# Mutating a nanobody against a DUF4312 family protein

The target is a DUF4312 family protein from Erysipelotrichaceae.

Target sequence: MEDRELLQEKDYEISIQSSGKSREEVYQNLFKQLRNDIHSHIEGYLVEMHVESMRLVHEEIEKFTKKFLFFFLPVEHTRFTATAVFRVRVVEILKERDN

Starting nanobody (numbered sequentially): DVQLVESGGGLVQPGGSLRLSCAASGRTSSITWIGWFRQAPGKEREFVVAIDINGGTADAVSLEGRFTISRDNAKNTVYLQINSLRPEDTAVYYCASVNLGNSGIISLPETWDYWGQGTLVTVSS

Predicted starting complex, target first:
């Protein structure tokens, strides 16, 4: 076996939408989904993911009422939804494709 | 739900310029990204450039900035300006969109929800 370079560096732009009960929860969910999407996409072994930018593309706030079973006691709930675009730099170790 | 119609393709000489148009109709308020892919004969569909609803752009690094996207919100139309045309730019150019609720890597065709039928650009040598 001769020496060969196994590290590959790539840049990606990824659009992600997520929801939550607060902006903080939405941002946490966005980063969670970012990690999942990168891990699922790469075919090699992930060494490093560096988030270079995050841009908010769309944000929506919904207010709605839920009723509890025992009472017609309306409770106001808020749902935040955001779409963000991340630019990430990924370093991976290449591996041979299995059948 | 969203319809995309490309126009402006044709035969052009090397070094020339061309402007493609993509008219969007239907549920256009749900579009978060609109952009362009191309497919040369015998090759896979390749990402070119895209623009989001706020004007932010993403472009393929390998195309060296010769491709510029712009948007006319009043007409629901997106334009692709191609400069310094080369024979290797010969391809069918597709307009595509990503809608609210969808996530993915912008350079991958599977991220995109709706596609036009394509417009052929031929650069004669």
């Amino acid at each position: 076996m001769e020496d060969r370079e196994l590290l590959q560096e790539k840049d990606y732009e990824i659009s992600i939408q997520s929801s939550g009960k607060s902006r903080e929860e939405v941002y946490q969910n966005l980063f969670k989904q970012l990690r999942n999407d990168i891990h699922s996409h790469i075919e090699g072994y992930l060494v490093e993911m560096h988030v270079e930018s995050m841009r908010l593309v769309h944000e929506e706030i919904e207010k709605f009422t839920k009723k509890f079973l025992f009472f017609f006691l309306p409770v106001e709930h808020t749902r935040f939804t955001a779409t963000a675009v991340f630019r990430v730099r990924v370093v991976e170790i290449l591996k041979e494709r299995d059948n | 739900d969203v319809q995309l119609v490309e126009s402006g393709g044709g035969l052009v000489q090397p070094g020339g310029s061309l402007r493609l148009s993509c008219a969007a109709s239907g549920r256009t308020s749900s579009i978060t990204w609109i952009g362009w892919f191309r497919q040369a004969p015998g090759k896979e569909r390749e990402f070119v450039v895209a623009i989001d609803i706020n004007g932010g752009t993403a472009d393929a690094v390998s195309l060296e900035g010769r491709f510029t996207i712009s948007r006319d919100n009043a007409k629901n139309t997106v334009y692709l300006q191609i400069n310094s045309l080369r024979p290797e730019d010969t391809a069918v150019y597709y307009c595509a969109s990503v809608n609210l609720g969808n996530s993915g890597i912008i350079s991958l065709p599977e991220t995109w929800d709706y596609w036009g039928q394509g417009t052929l650009v031929t650069v004669s040598s």

All structures and outcomes here are computed predictions, not measurements.

## 1. D52L

Asp52 in the binder's CDR2 formed a salt bridge with target Arg55 and rested against Val57. D52L rendered the binder neither more nor less potent in the prediction, so the parent sequence stayed. Leucine touched target Val57 and Val85, perhaps offsetting the loss of the salt bridge and of neighbouring contacts with Val57.

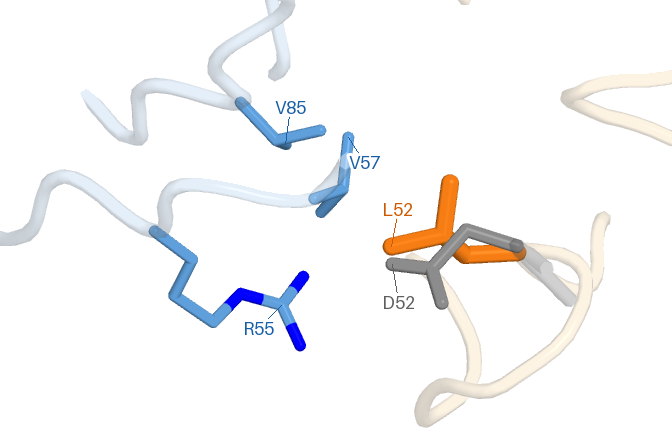
D52L near Arg55, Val57 and Val85, with the old side chain gray, the new one orange and target residues blue. The close-ups each come from a single predicted structure, whose polar contacts are dashed; the description keeps to bonds found in a majority of the models.

## 2. G104Q+I105N

In CDR3, Gly104 paired backbones with target Ser15, while Ile105 lay against target Tyr12, Ile14 and His41. With G104Q+I105N, predicted affinity rose sharply, and this variant became the parent sequence.

Both positions kept their contacts, and Asn105 added a hydrogen bond to the His41 backbone, a plausible anchor. The pose also shifted: binder Trp33 reached target Ser15, Phe47 reached Glu13, and Asp52 lost its salt bridge. Neither mutation can be credited alone.

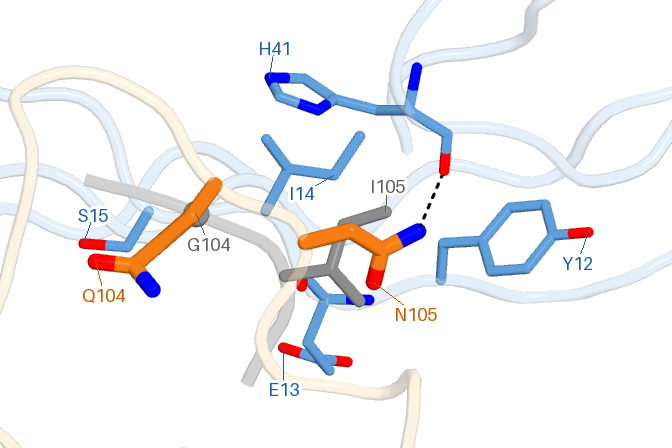
G104Q+I105N beside target Tyr12, Glu13, Ile14, Ser15 and His41.

## 3. N54H+D59E

CDR2's Asn54 touched target His58, and Asp59 held target Arg87 by a salt bridge and a backbone hydrogen bond. The N54H+D59E variant was predicted to bind about as strongly as the parent sequence and was set aside. His54 gained a hydrogen bond to His58 while Glu59 lost the salt bridge, so the effects may have cancelled.

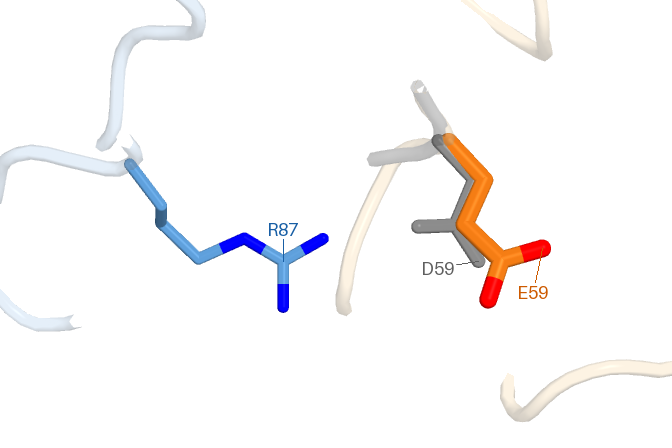
D59E beside target Arg87.

## 4. I31N+N54Y

Ile31 in CDR1 had no stable contact, and Asn54 leaned on target His58. According to the model, I31N+N54Y increased binding, and both mutations were carried forward. Asn31 stayed clear of the target, Tyr54 still touched His58, and binder Trp33 moved from target Ser15 to Val57. An aromatic ring may suit His58, but the contacts do not settle which mutation helped.

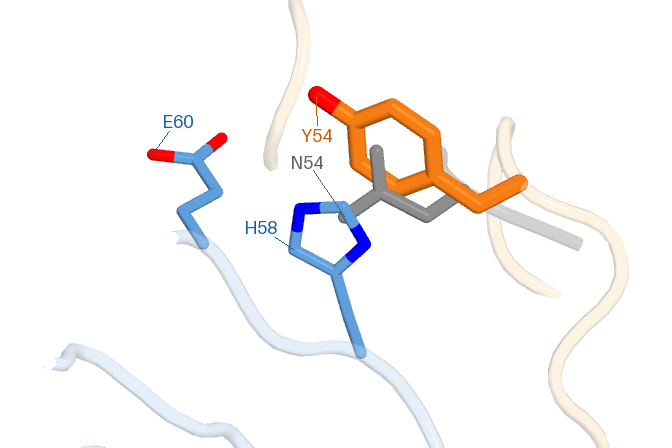
N54Y near target His58 and Glu60.

## 5. S103D

Ser103 in CDR3 hydrogen-bonded to Asp37 and His41 on a target helix. S103D rendered the binder far less potent in the prediction and was discarded. The model could no longer dock it reliably, probably because a carboxylate had replaced a small hydroxyl right beside the negative Asp37.

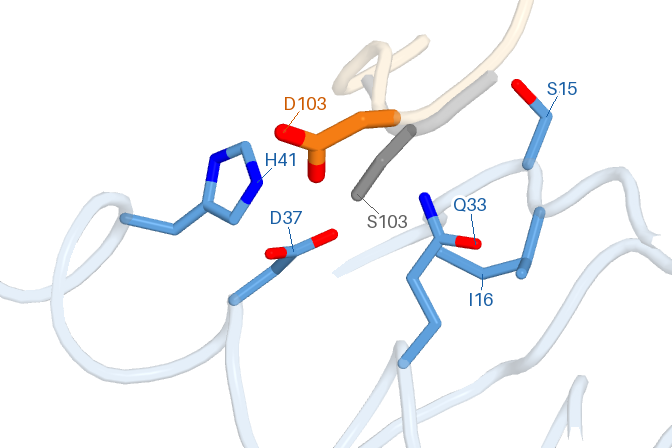
S103D with target Ser15, Ile16, Gln33, Asp37 and His41.

## 6. I106M+S107L

CDR3's Ile106 and Ser107 both touched target Glu13 and paired with its backbone, which the serine side chain also hydrogen-bonded. With I106M+S107L, predicted affinity fell steeply, and the parent sequence was kept.

Met106 retained its pairing and reached target Ser15 and Val85. Leu107 touched Tyr12 and Glu13 but lost both hydrogen bonds, and binder Asn105 and Leu108 let go of Tyr12. Extra greasy contact apparently could not replace the polar grip on this strand.

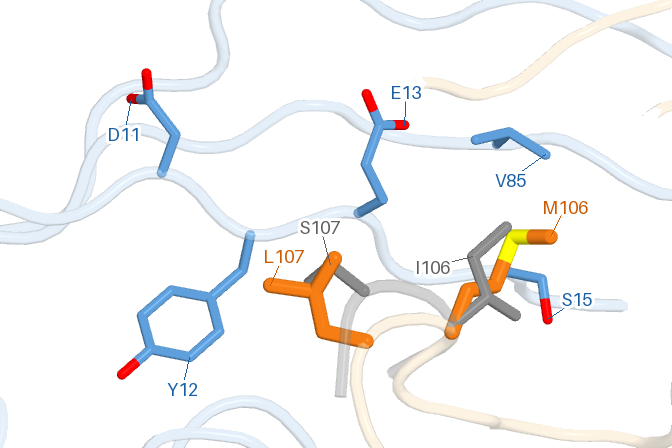
I106M+S107L with target Asp11, Tyr12, Glu13, Ser15 and Val85.

## 7. N105D+S107D

The binder's Asn105 and Ser107 hydrogen-bonded to the backbones of target His41 and Glu13, respectively. The N105D+S107D variant was predicted to bind much more weakly and was dropped. No dependable pose emerged. Aspartate's side chain normally cannot donate a hydrogen bond, and nearby target Asp11 and Glu13 likely repelled the added charges.

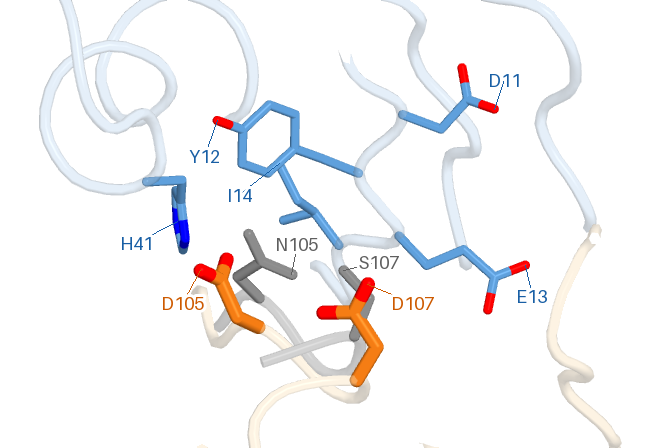
N105D+S107D with target Asp11, Tyr12, Glu13, Ile14 and His41.

## 8. L108F

Leu108 in CDR3 rested on target Tyr12. According to the model, L108F left binding essentially unaffected, so leucine stayed. The ring additionally reached target His41, Ile42 and Glu43, but binder Ser107 lost its backbone pairing with Glu13, which may have erased any benefit.

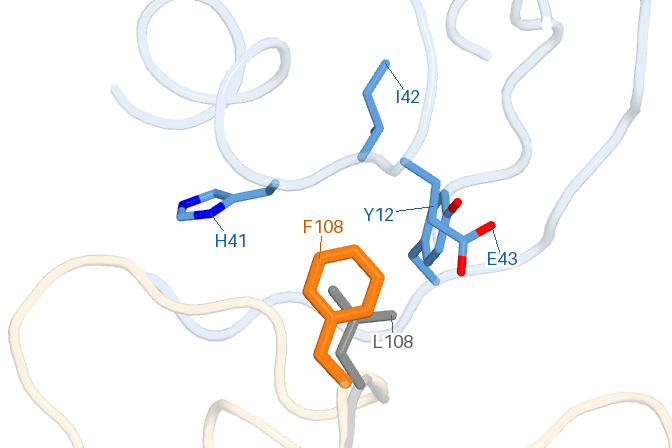
L108F with target Tyr12, His41, Ile42 and Glu43.

## 9. N102K+N105L

CDR3's Asn102 paired backbones with target Gln17, and Asn105 sat against target Tyr12, Ile14 and His41, hydrogen-bonding to the last. N102K+N105L rendered the binder far less potent in the prediction and was rejected.

Lys102 kept the pairing. Leu105 touched the same three residues but, like the original isoleucine, offered no hydrogen bond to His41. That points to the Asn105 amide, although the lysine may share the blame.

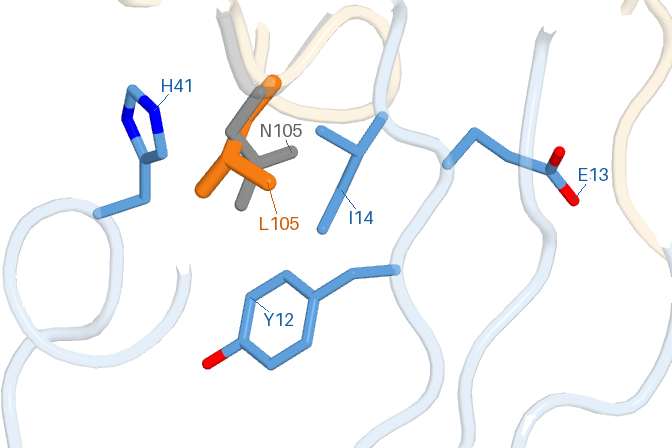
N105L with target Tyr12, Glu13, Ile14 and His41.

## 10. D52L

By now the binder's Asp52 only grazed target Val57 and His58. With D52L, predicted affinity rose, giving a new parent sequence. Leucine settled against target Thr83, and binder Trp33 regained Ser15, now with a hydrogen bond.

The same mutation had been neutral in variant 1, where it cost a salt bridge. In the shifted pose it probably just replaced an unpartnered charge with useful packing.

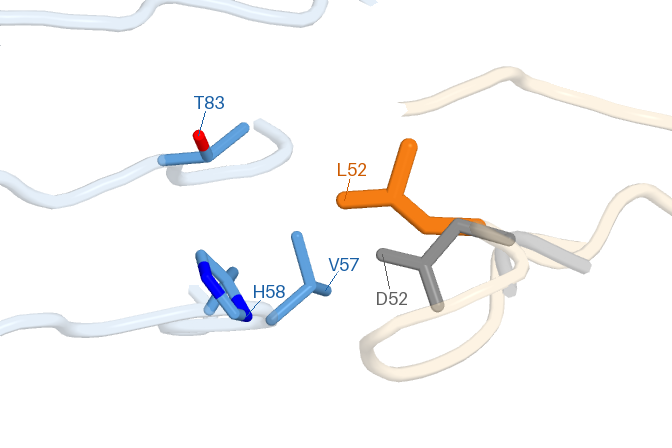
D52L with target Val57, His58 and Thr83.

## 11. L52F+S103G

The binder's Leu52 touched target Thr83, and Ser103 hydrogen-bonded to target Asp37 and His41. The L52F+S103G variant was predicted to bind far more weakly and was not kept.

Phe52 added contacts with Val57 and His58, while Gly103 bonded through its backbone to Ser15 and His41. Binder Trp33 lost Ser15, and Asn102 lost its backbone pairing with Gln17. Either the larger ring or the missing hydroxyl could have been responsible.

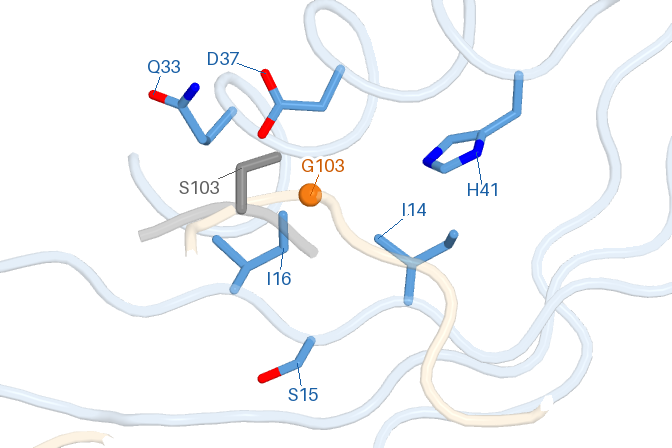
S103G with target Ile14, Ser15, Ile16, Gln33, Asp37 and His41.

## 12. S103R+Q104Y

In CDR3, Ser103 held target Asp37 and His41, and Gln104 paired backbones with target Ser15. According to the model, S103R+Q104Y greatly decreased binding, so the parent sequence stood.

Arg103 only brushed Ser15 and His41, with no salt bridge to Asp37. Tyr104 reached the helix instead, hydrogen-bonding to Gln33 and Asp37, while binder Asn102 lost its bonds to Gln17 and Gln33. The two bulky side chains likely distorted the loop.

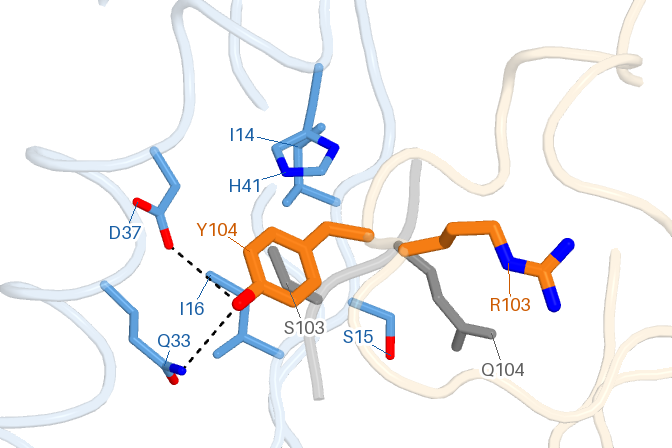
S103R+Q104Y with target Ile14, Ser15, Ile16, Gln33, Asp37 and His41.

## 13. T57Q+L100D

The backbone of CDR2's Thr57 hydrogen-bonded to target Arg55, and CDR3's Leu100 skimmed target Ser15, Gln17 and Thr83. T57Q+L100D rendered the binder less potent in the prediction and was dropped. Gln57 kept the bond, and Asp100 made no lasting contact. These small differences hardly explain the loss, though an unpaired charge near the interface may have been costly.

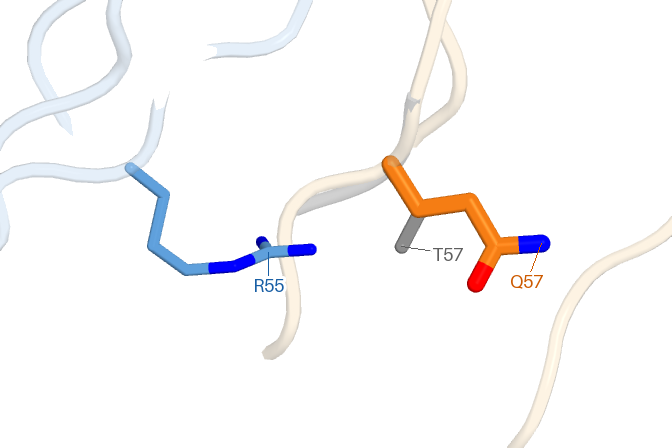
T57Q beside target Arg55.

## 14. G55D+N102G

CDR2's Gly55 lay at the fringe of target Val57 and His58, while CDR3's Asn102 bonded through its backbone to target Gln17 and Gln33. With G55D+N102G, predicted affinity stayed about where it was, as did the parent sequence. Gly102 kept both bonds, suggesting that the asparagine side chain was dispensable. Asp55 approached the like-charged target Glu60 without an evident net penalty.

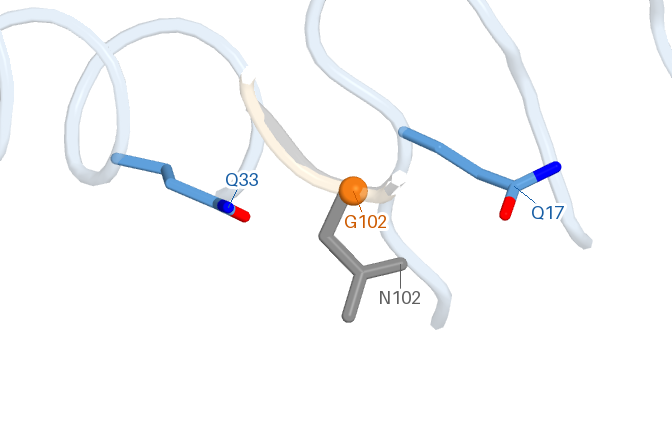
N102G with target Gln17 and Gln33.

## 15. S103G

The hydroxyl of binder Ser103 engaged target Asp37 and His41. The S103G variant was predicted to bind much more weakly, so serine was retained.

Glycine reached both residues through its backbone, but binder Trp33 again lost Ser15, and Asn102 its backbone pairing with Gln17. This mutation alone could therefore account for variant 11. Serine probably held the loop in shape as well as bonding to the helix.

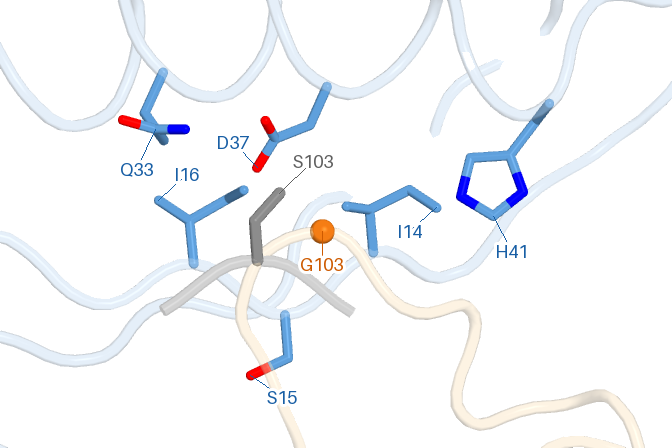
S103G with target Ile14, Ser15, Ile16, Gln33, Asp37 and His41.

## 16. T57D+S107K

The binder's Thr57 made a backbone bond to target Arg55, while Ser107 touched target Tyr12 and hydrogen-bonded to the Glu13 backbone. According to the model, T57D+S107K decreased binding severely, and it was discarded.

The charges looked complementary, yet no salt bridge formed. Asp57 lost steady contact, Lys107 merely touched Glu13, and binder Asn105 and Leu108 again released Tyr12. The resemblance to variant 6 suggests that losing Ser107 mattered.

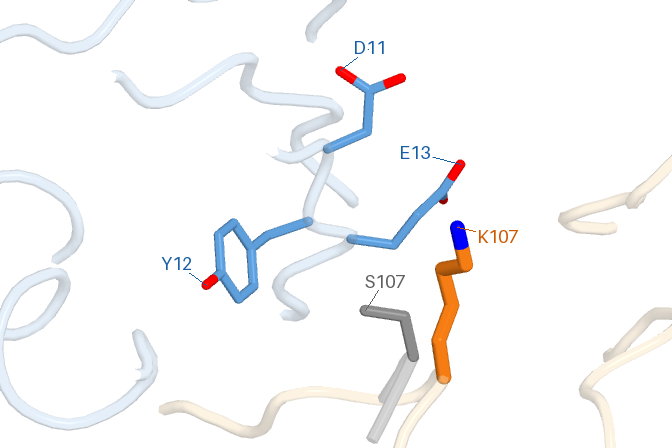
S107K with target Asp11, Tyr12 and Glu13.

## 17. Y54V+G55N

In CDR2, the Tyr54 backbone hydrogen-bonded to target His58, and Gly55 grazed target Val57 and His58. The Y54V+G55N variant was predicted to bind about as strongly as the parent sequence, which was retained. Val54 rested on His58 and Asn55 made no stable contact, so an aromatic ring at 54 seemed unnecessary here.

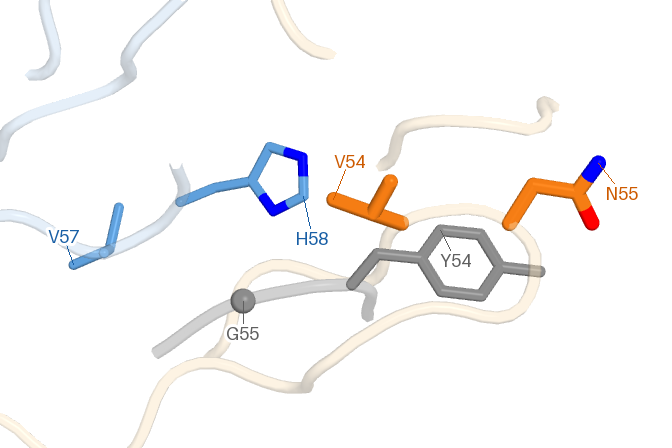
Y54V+G55N near target Val57 and His58.

## 18. G101M

Gly101 in CDR3 made only glancing contact with target Gln17. With G101M, predicted affinity held steady, and the mutation was not adopted. Methionine had the same faint contact, presumably leaving its side chain outside the interface.

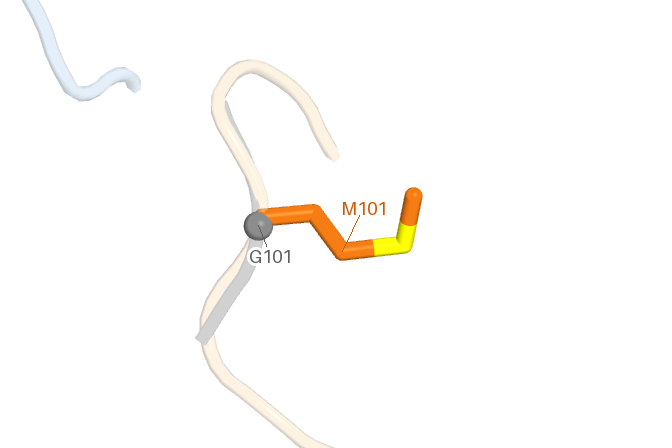
G101M, with no target residue close enough to be drawn.

## The best design

Variant 10 was the best overall, carrying I31N+D52L+N54Y+G104Q+I105N. It had a confidently modelled interface and was predicted to bind far better than the starting nanobody.

Final sequence: DVQLVESGGGLVQPGGSLRLSCAASGRTSSNTWIGWFRQAPGKEREFVVAILIYGGTADAVSLEGRFTISRDNAKNTVYLQINSLRPEDTAVYYCASVNLGNSQNISLPETWDYWGQGTLVTVSS

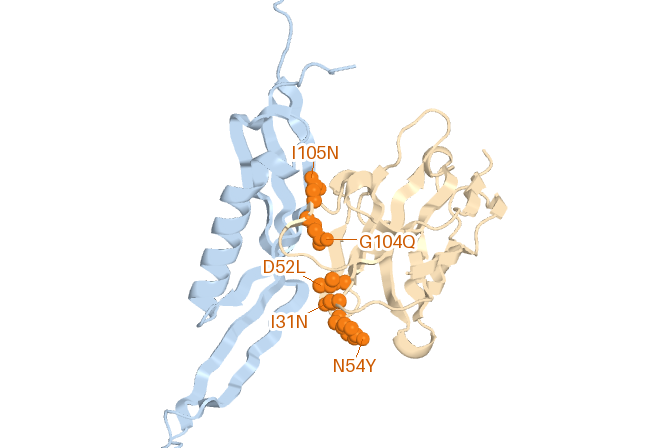
The final complex, with the target pale blue, the binder pale orange and the side chains that differ from the start as orange spheres.

## What this target wants from a binder

The predictions favored a CDR3 that paired its backbone with the target strand at Glu13, Ser15 and Gln17, secured by small, neutral, polar side chains. These were Ser103 for target Asp37 and His41, Asn105 for the His41 backbone, and Ser107 for the Glu13 backbone. Only Ser103 was tested by single mutations, so the case for the other two is less direct.

Around that core, the models favored hydrophobic packing: binder Leu52 on target Thr83 once the pose had shifted, Trp33 across Ser15, Val57 and Val85, and Leu108 on Tyr12. Binder Asp59 supplied a salt bridge to target Arg87, while positions 54, 55, 101 and 108 tolerated some variety.

The predictions argued against charged or bulky residues at 103, 105 and 107, and against glycine at 103. Larger side chains that added contacts brought no predicted gain when they came at the cost of CDR3's backbone pairing.